The binder covers one face of a β-sheet and the neighboring loops of a DUF3806 domain-containing protein from Cyanobacteriota. The strands display arginines among aromatic and aliphatic side chains, while the loops supply an acidic patch.

The target sequence: MTVANEQITDASSNSGLSNFRITVEGLLELLDLEEEDEYGILRPTEYAFRTAMKLIAEAYDSMGNSFPKCSIGTDDQGSIRLAWQNLNTDCRVRLFCPSNAEDTAYIYHQKNQEYKSEDLISASTLVHWLEWFNQV

The binder is a nanobody, with this starting sequence: DVQLVESGGGLVQAGGSLRLSCAASGYRFRAYDMYWGRQAPGKGREWVSIIRAYTGDIAYASSVKGRFTISRDNAKNTLYLQMNNLKPEDTALYYCAKAKGFKPDEVDSWGQGTQVTVSS

A model of the two together, with the target as the first chain:
Amino acid sequence: MTVANEQITDASSNSGLSNFRITVEGLLELLDLEEEDEYGILRPTEYAFRTAMKLIAEAYDSMGNSFPKCSIGTDDQGSIRLAWQNLNTDCRVRLFCPSNAEDTAYIYHQKNQEYKSEDLISASTLVHWLEWFNQV
Amino acid sequence: DVQLVESGGGLVQAGGSLRLSCAASGYRFRAYDMYWGRQAPGKGREWVSIIRAYTGDIAYASSVKGRFTISRDNAKNTLYLQMNNLKPEDTALYYCAKAKGFKPDEVDSWGQGTQVTVSS
Repeated sequence: MTVANEQITDASSNSGLSNFRITVEGLLELLDLEEEDEYGILRPTEYAFRTAMKLIAEAYDSMGNSFPKCSIGTDDQGSIRLAWQNLNTDCRVRLFCPSNAEDTAYIYHQKNQEYKSEDLISASTLVHWLEWFNQV
Repeated sequence: DVQLVESGGGLVQAGGSLRLSCAASGYRFRAYDMYWGRQAPGKGREWVSIIRAYTGDIAYASSVKGRFTISRDNAKNTLYLQMNNLKPEDTALYYCAKAKGFKPDEVDSWGQGTQVTVSS
């Protein structure tokens, strides 16, 4: 960062932008995986990738600097999974992006022992729960 | 097919320790939340501990917190439960469980269990 500190003053002043860039990079890295391994589908499907990218981009567009850092992974069916957690507040948000259109994306949210999942039709639902996640 | 095989149970005196293992196969272990549960005779199933995929965060039932430690080894597809300072009320069939999906409170598969008996 010291080499690029003059360039950083505008781009790195926004923690949400940094989190968004890391998230996008993480999604793109999943596309470099092999198609399959011993457990099944390893590289996420195009549908899962487009779903995750659309939701994340729309959420960042709405949240800007408030967009929080997440962990990203795939499973054995070609889906994409994103997880936010705050250990200090015992708060979690999880986004599931399915491998194909026959399934629906969903969001899971939990604080302490109170939890619920709901089908996620739009980025507005994701934004709602990420804003809730930030306030706790 | 998903298979979960528990081992490490046995008879132990109160105050003793046991380490349970759960060997998992047939799925991408690292992608799923994993649970330990138990069932004492004549009682319903009771959640003991969870270790979550990706984030790795852990929770315990109040009855075991401070005495039990859950862990996972993604390279070996194995879930562990270290049980210390065991009490007679810990006597139960202990089983591991795999979450169904990314919803951590829905279970897809259960192991057959390993018996833990704590004598007073």

Residues are numbered sequentially along each chain, not by an antibody scheme. However plausible they seem, the structures and binding effects described here are computed rather than measured.

What happens when the binder's Tyr54, in CDR2, is changed to Gln? Predicted binding is improved. The tyrosine lies against target Gly73 and Arg81 and hydrogen-bonds to the backbone of Thr74. Glutamine stays against Arg81 and bonds instead to Ser71 and the backbones of Ser71 and Arg81, which suggests that a slimmer side chain fits these strands better. This variant becomes the incumbent, the design on which further substitutions are made.

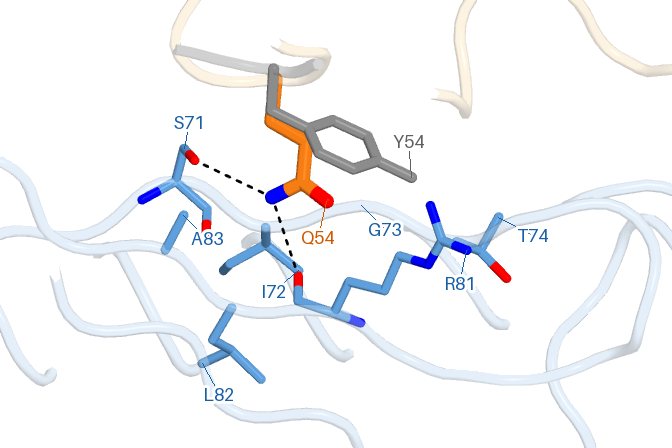
Tyr54 to Gln near target Ser71, Gly73 and Arg81, with the old side chain gray, the new one orange and target residues blue. Dashes in these pictures mark polar contacts in a single prediction; some don't hold up in repeat predictions, and the text doesn't count them.

How does the binder fare with Arg52 to Tyr in CDR2 and Phe102 to Leu in CDR3? The pair is favored by the calculation. Arg52 sits close to the like charges of target Arg92 and Arg94, whereas tyrosine rests on both without repulsion and hydrogen-bonds to target Tyr108 and Gln110. Leu102 keeps most of the phenylalanine's packing, against target Arg81, Arg94, Leu95, Phe96 and Tyr106. This comparison cannot divide the credit, and both substitutions are carried forward.

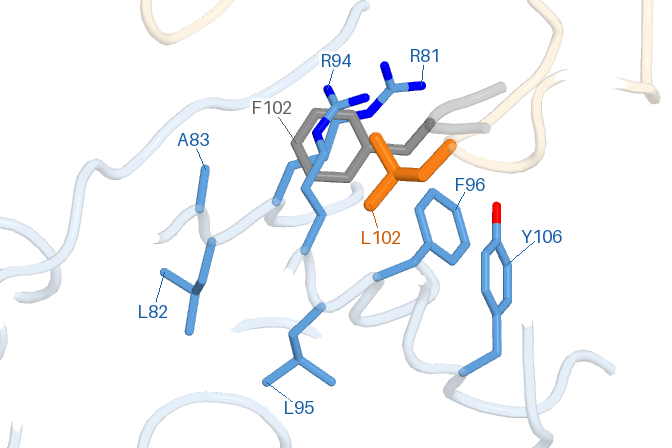
Phe102 to Leu among target Arg81, Arg94, Leu95, Phe96 and Tyr106.

What of Tyr52 to Asp, together with Lys100 to Arg in CDR3? Predicted binding is greatly reduced. Aspartate forms a salt bridge with target Arg94 but gives up the ring's packing and hydrogen bonds. Arg100 only grazes target Arg81, to which the backbone of Lys100 bonds. Either loss could be responsible, and the incumbent stays.

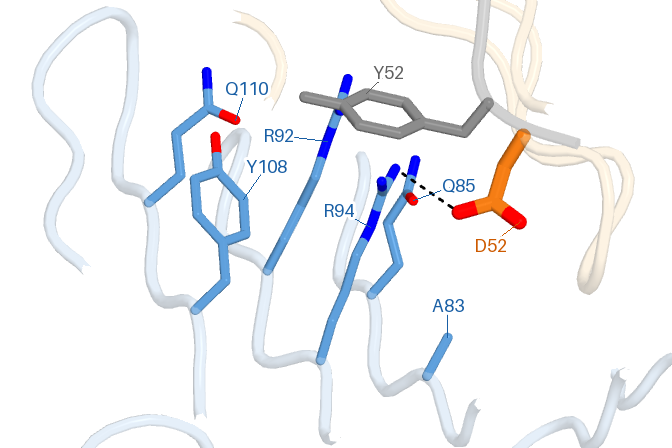
Tyr52 to Asp beside target Arg92, Arg94, Tyr108 and Gln110.

Does it matter if Asp57, in CDR2, is changed to Asn? By the model, this variant is less likely to bind. Asparagine hydrogen-bonds to target Gln85 but lacks the aspartate's salt bridge with Arg92 and its contact with Leu87. Since the two side chains are nearly the same shape, charge is the likely difference. Asp57 is kept.

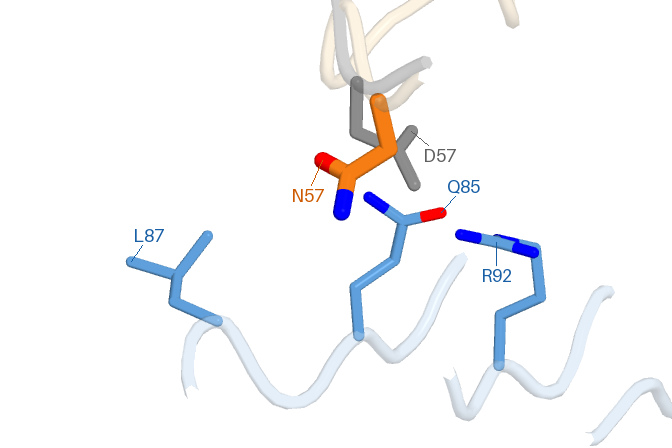
Asp57 to Asn with target Gln85, Leu87 and Arg92.

What does Ala59 to Leu do, a little further along CDR2? Predicted binding is essentially unchanged. Alanine only brushes target Arg92 and Gln110, and leucine adds an equally faint contact with Asn112. The position seems too peripheral for the extra bulk to matter, and the incumbent retains alanine.

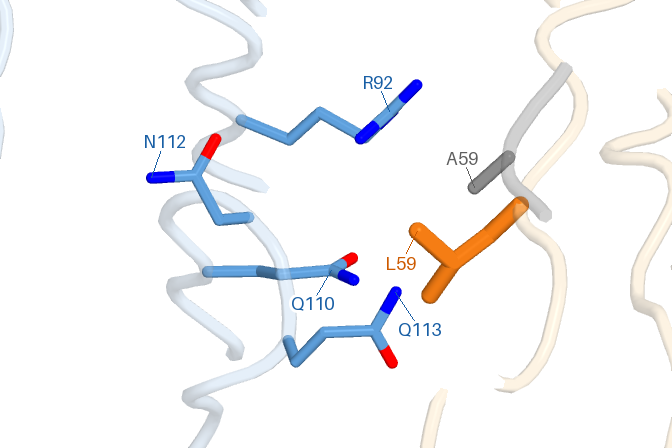
Ala59 to Leu near target Arg92, Gln110 and Asn112.

What follows from changing Leu102 back to Phe on its own? The reversal is disfavored by the calculation. The ring keeps leucine's partners and also reaches target Tyr108, but contacts shift elsewhere. The binder's Asp33 loses its salt bridge with target Arg94, which engages binder Thr55 and Asp57 instead, and binder Ala31 loses its backbone hydrogen bond to target Arg81. The larger side chain may unsettle these arginines. Leucine, now compared in isolation, stays.

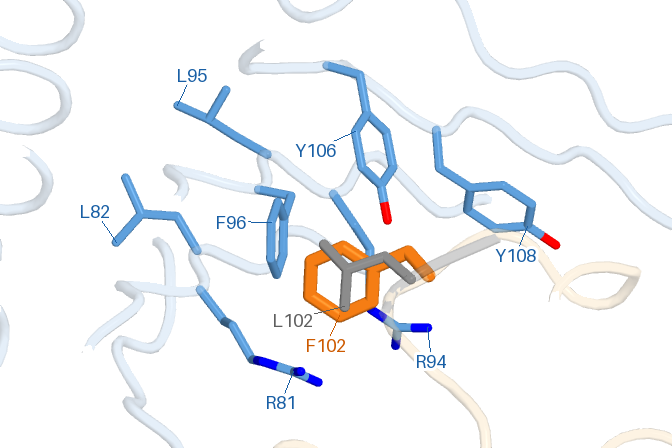
Leu102 to Phe among target Arg81, Arg94, Phe96 and Tyr108.

In CDR1, what is the effect of Ala31 to Ile? The model makes this variant much less likely to bind. Both residues touch target Asp75, but isoleucine lacks the backbone hydrogen bond to Arg81, and the binder's Tyr32 loses its packing against those same target residues. There is probably too little room for a branched side chain, and Ala31 remains.

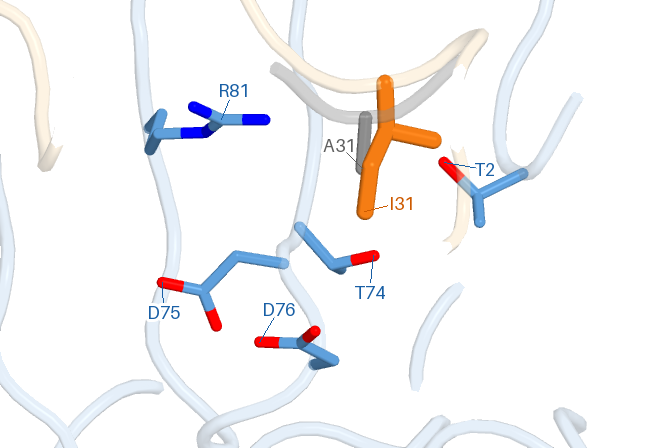
Ala31 to Ile beside target Asp75, Asp76 and Arg81.

And Ala31 to Leu, combined with Lys100 to Glu? Predicted binding is sharply reduced, so neither is adopted. Leu31 still touches target Asp75, but both positions lose their backbone hydrogen bonds to target Arg81, and glutamate finds no lasting partner despite its opposite charge. The result fits crowding at position 31, though Glu100 may share the blame.

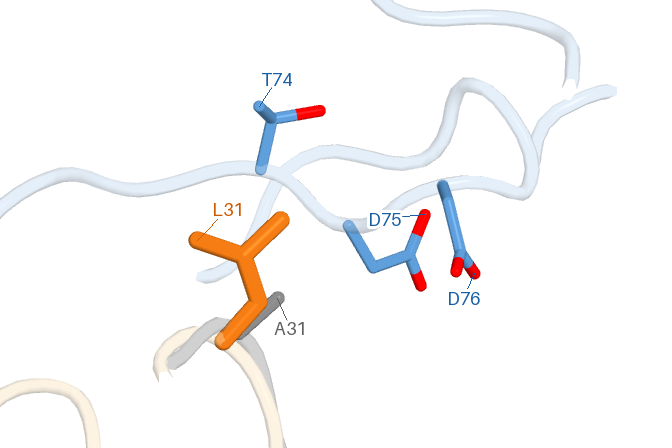
Ala31 to Leu next to target Thr74, Asp75 and Asp76.

How does CDR3 respond to Gly101 to Pro? The calculation strongly disfavors it, and glycine is retained. Glycine makes only glancing contact with target Arg81 and Tyr106, and the proline variant cannot be placed reliably, so contacts offer no explanation. Proline restricts the backbone and may prevent a shape this loop needs.

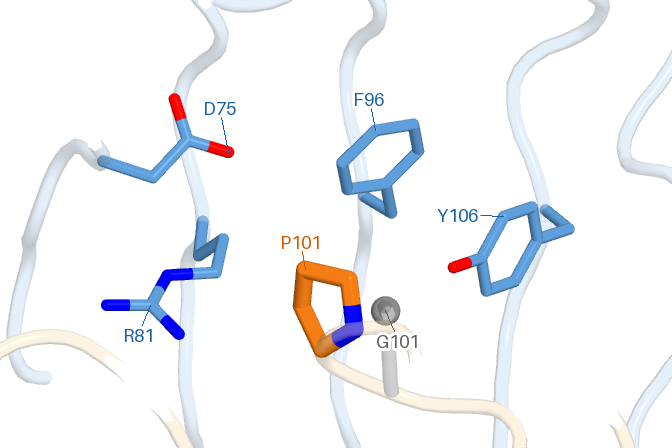
Gly101 to Pro near target Arg81, Phe96 and Tyr106.

What comes of pairing Arg28 to Val, in CDR1, with Asp57 to Glu? This variant is far less likely to bind, by the model. Arg28 forms a salt bridge with target Asp37 and hydrogen-bonds to the backbones of Ile41 and Asp75. Valine can do neither, although it rests against target Gly40, Ile41 and Asp76. Glu57 preserves the bridge to target Arg92 but approaches the like charge of Asp90. Losing the arginine is plausibly the larger cost, though it is not tested alone. The incumbent stands.

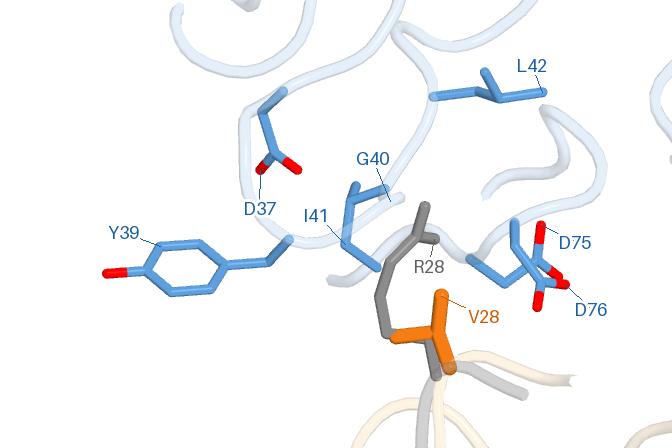
Arg28 to Val at target Asp37, Tyr39, Ile41, Asp75 and Asp76.

What if Leu102 to Phe comes with Lys103 to Asp beside it? Predicted binding is reduced, and the pair is set aside. Lys103 lies against target Tyr106 and Ser117, while the shorter aspartate hardly reaches the surface. As with Phe102 alone, binder Ala31 and Asp33 lose their links to target Arg81 and Arg94, so the phenylalanine may suffice to explain the result.

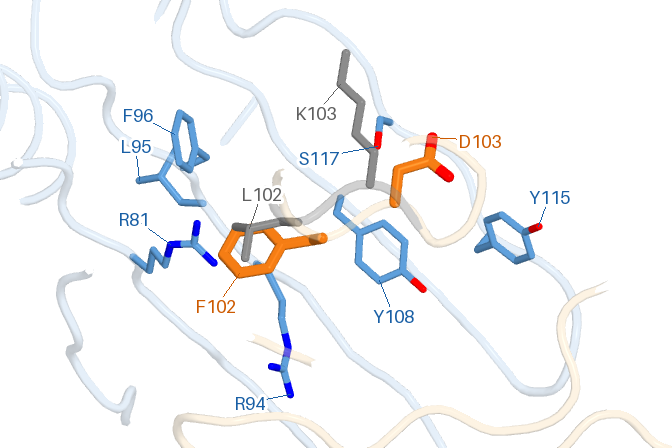
Leu102 to Phe and Lys103 to Asp with target Arg81, Arg94, Tyr108 and Ser117.

Where do Gln54 to Asn and Leu102 to Tyr leave the design? They are heavily disfavored by the calculation, and neither is kept. No trustworthy arrangement of the complex emerges, so any reason is conjecture. Asparagine may fall short of target Ser71 and Arg81, which glutamine reaches, or tyrosine may crowd leucine's site beside target Phe96.

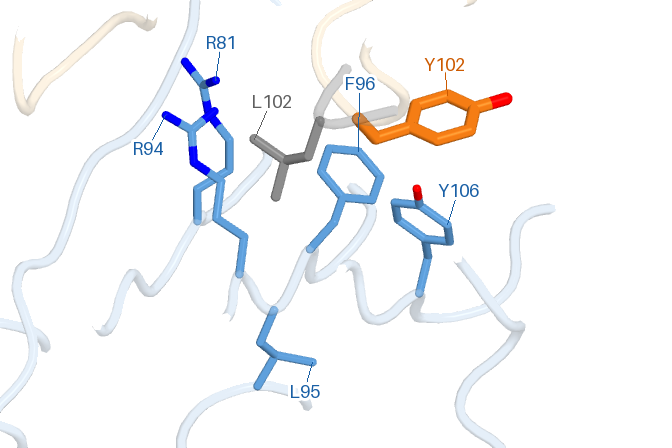
Leu102 to Tyr among target Arg81, Arg94, Phe96 and Tyr106.

What happens with Gly101 to Asp? The model rates the variant less likely to bind. Aspartate gains a hydrogen bond to target Tyr106, but the backbones of binder Lys100 and Tyr60 lose theirs to target Arg81 and Gln113, respectively. Taken with the proline result, this suggests that the loop benefits from glycine's small size or flexibility. Gly101 stays.

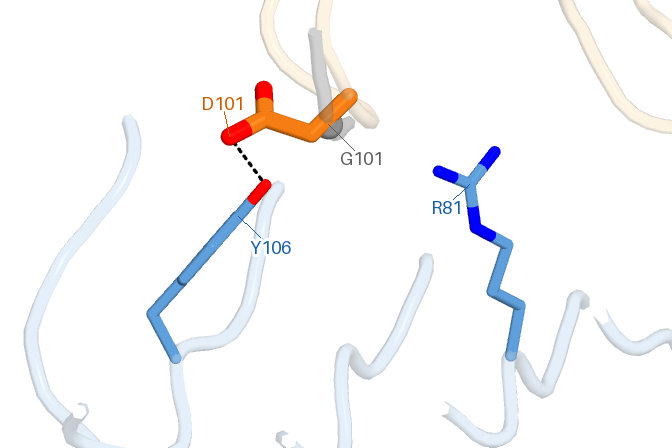
Gly101 to Asp with target Arg81 and Tyr106.

Does Val107 to Arg, later in CDR3, make a difference? Predicted binding is reduced, so valine remains. Neither side chain holds a contact with the target, and the effect is presumably indirect, through the loop's shape. Binder Lys103 shifts from target Tyr106 and Ser117 to Tyr108, and binder Ala31 loses its bond to target Arg81.

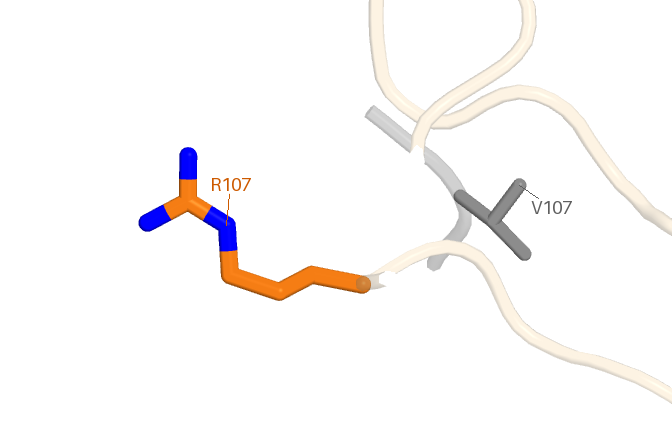
Val107 to Arg, with no target residue near enough to draw.

How do Gln54 to Leu in CDR2 and Pro104 to Leu in CDR3 fare together? The variant is more likely to bind, by the model, and becomes the incumbent. Leu54 trades glutamine's hydrogen bonds for broader packing across target Ser71, Ile72, Arg81, Leu82 and Ala83. Leu104 lies on target Tyr108 and Tyr115, as proline does, and binder Leu102 gains a backbone hydrogen bond to target Arg94. Better nonpolar coverage is a reasonable explanation, but neither substitution can be credited alone.

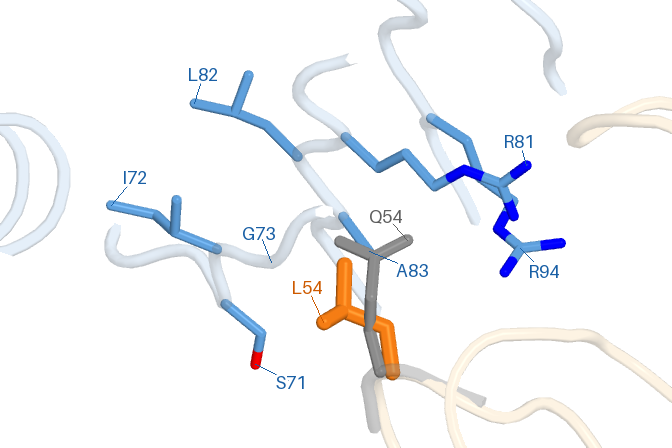
Gln54 to Leu against target Ser71, Ile72, Arg81, Leu82 and Ala83.

This incumbent is the best design overall, with predicted binding greatly improved over the start and a confidently modelled interface. It carries Arg52 to Tyr, Tyr54 to Leu, Phe102 to Leu and Pro104 to Leu.

Its sequence: DVQLVESGGGLVQAGGSLRLSCAASGYRFRAYDMYWGRQAPGKGREWVSIIYALTGDIAYASSVKGRFTISRDNAKNTLYLQMNNLKPEDTALYYCAKAKGLKLDEVDSWGQGTQVTVSS

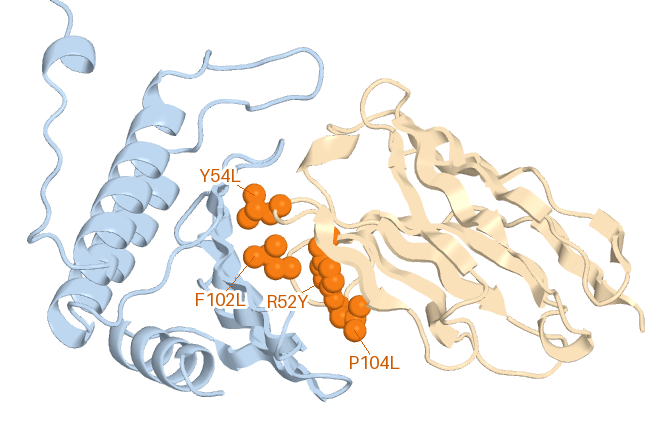
The whole final complex, with the target pale blue, the binder pale orange and the side chains that differ from the start as orange spheres.

Against this target, the predictions favor a binder that combines matched charges with moderately sized nonpolar side chains. The binder's Arg28 and Tyr32 engage the acidic loops, while its Asp33 and Asp57 pair with target Arg94 and Arg92. Over the sheet, the favored design places a neutral, hydrogen-bonding aromatic at position 52 and leucines at 54, 102 and 104, with Lys100 and Lys103 retained.

The predictions argue against bulk at binder position 31, aromatic rings at 102, proline or aspartate in place of Gly101, and arginine at 107. They also discourage removing the charge at 57 and, less directly, at 28. Above all, they favor preserving the binder's backbone hydrogen bonds to target Arg81, whose loss recurs among the disfavored variants.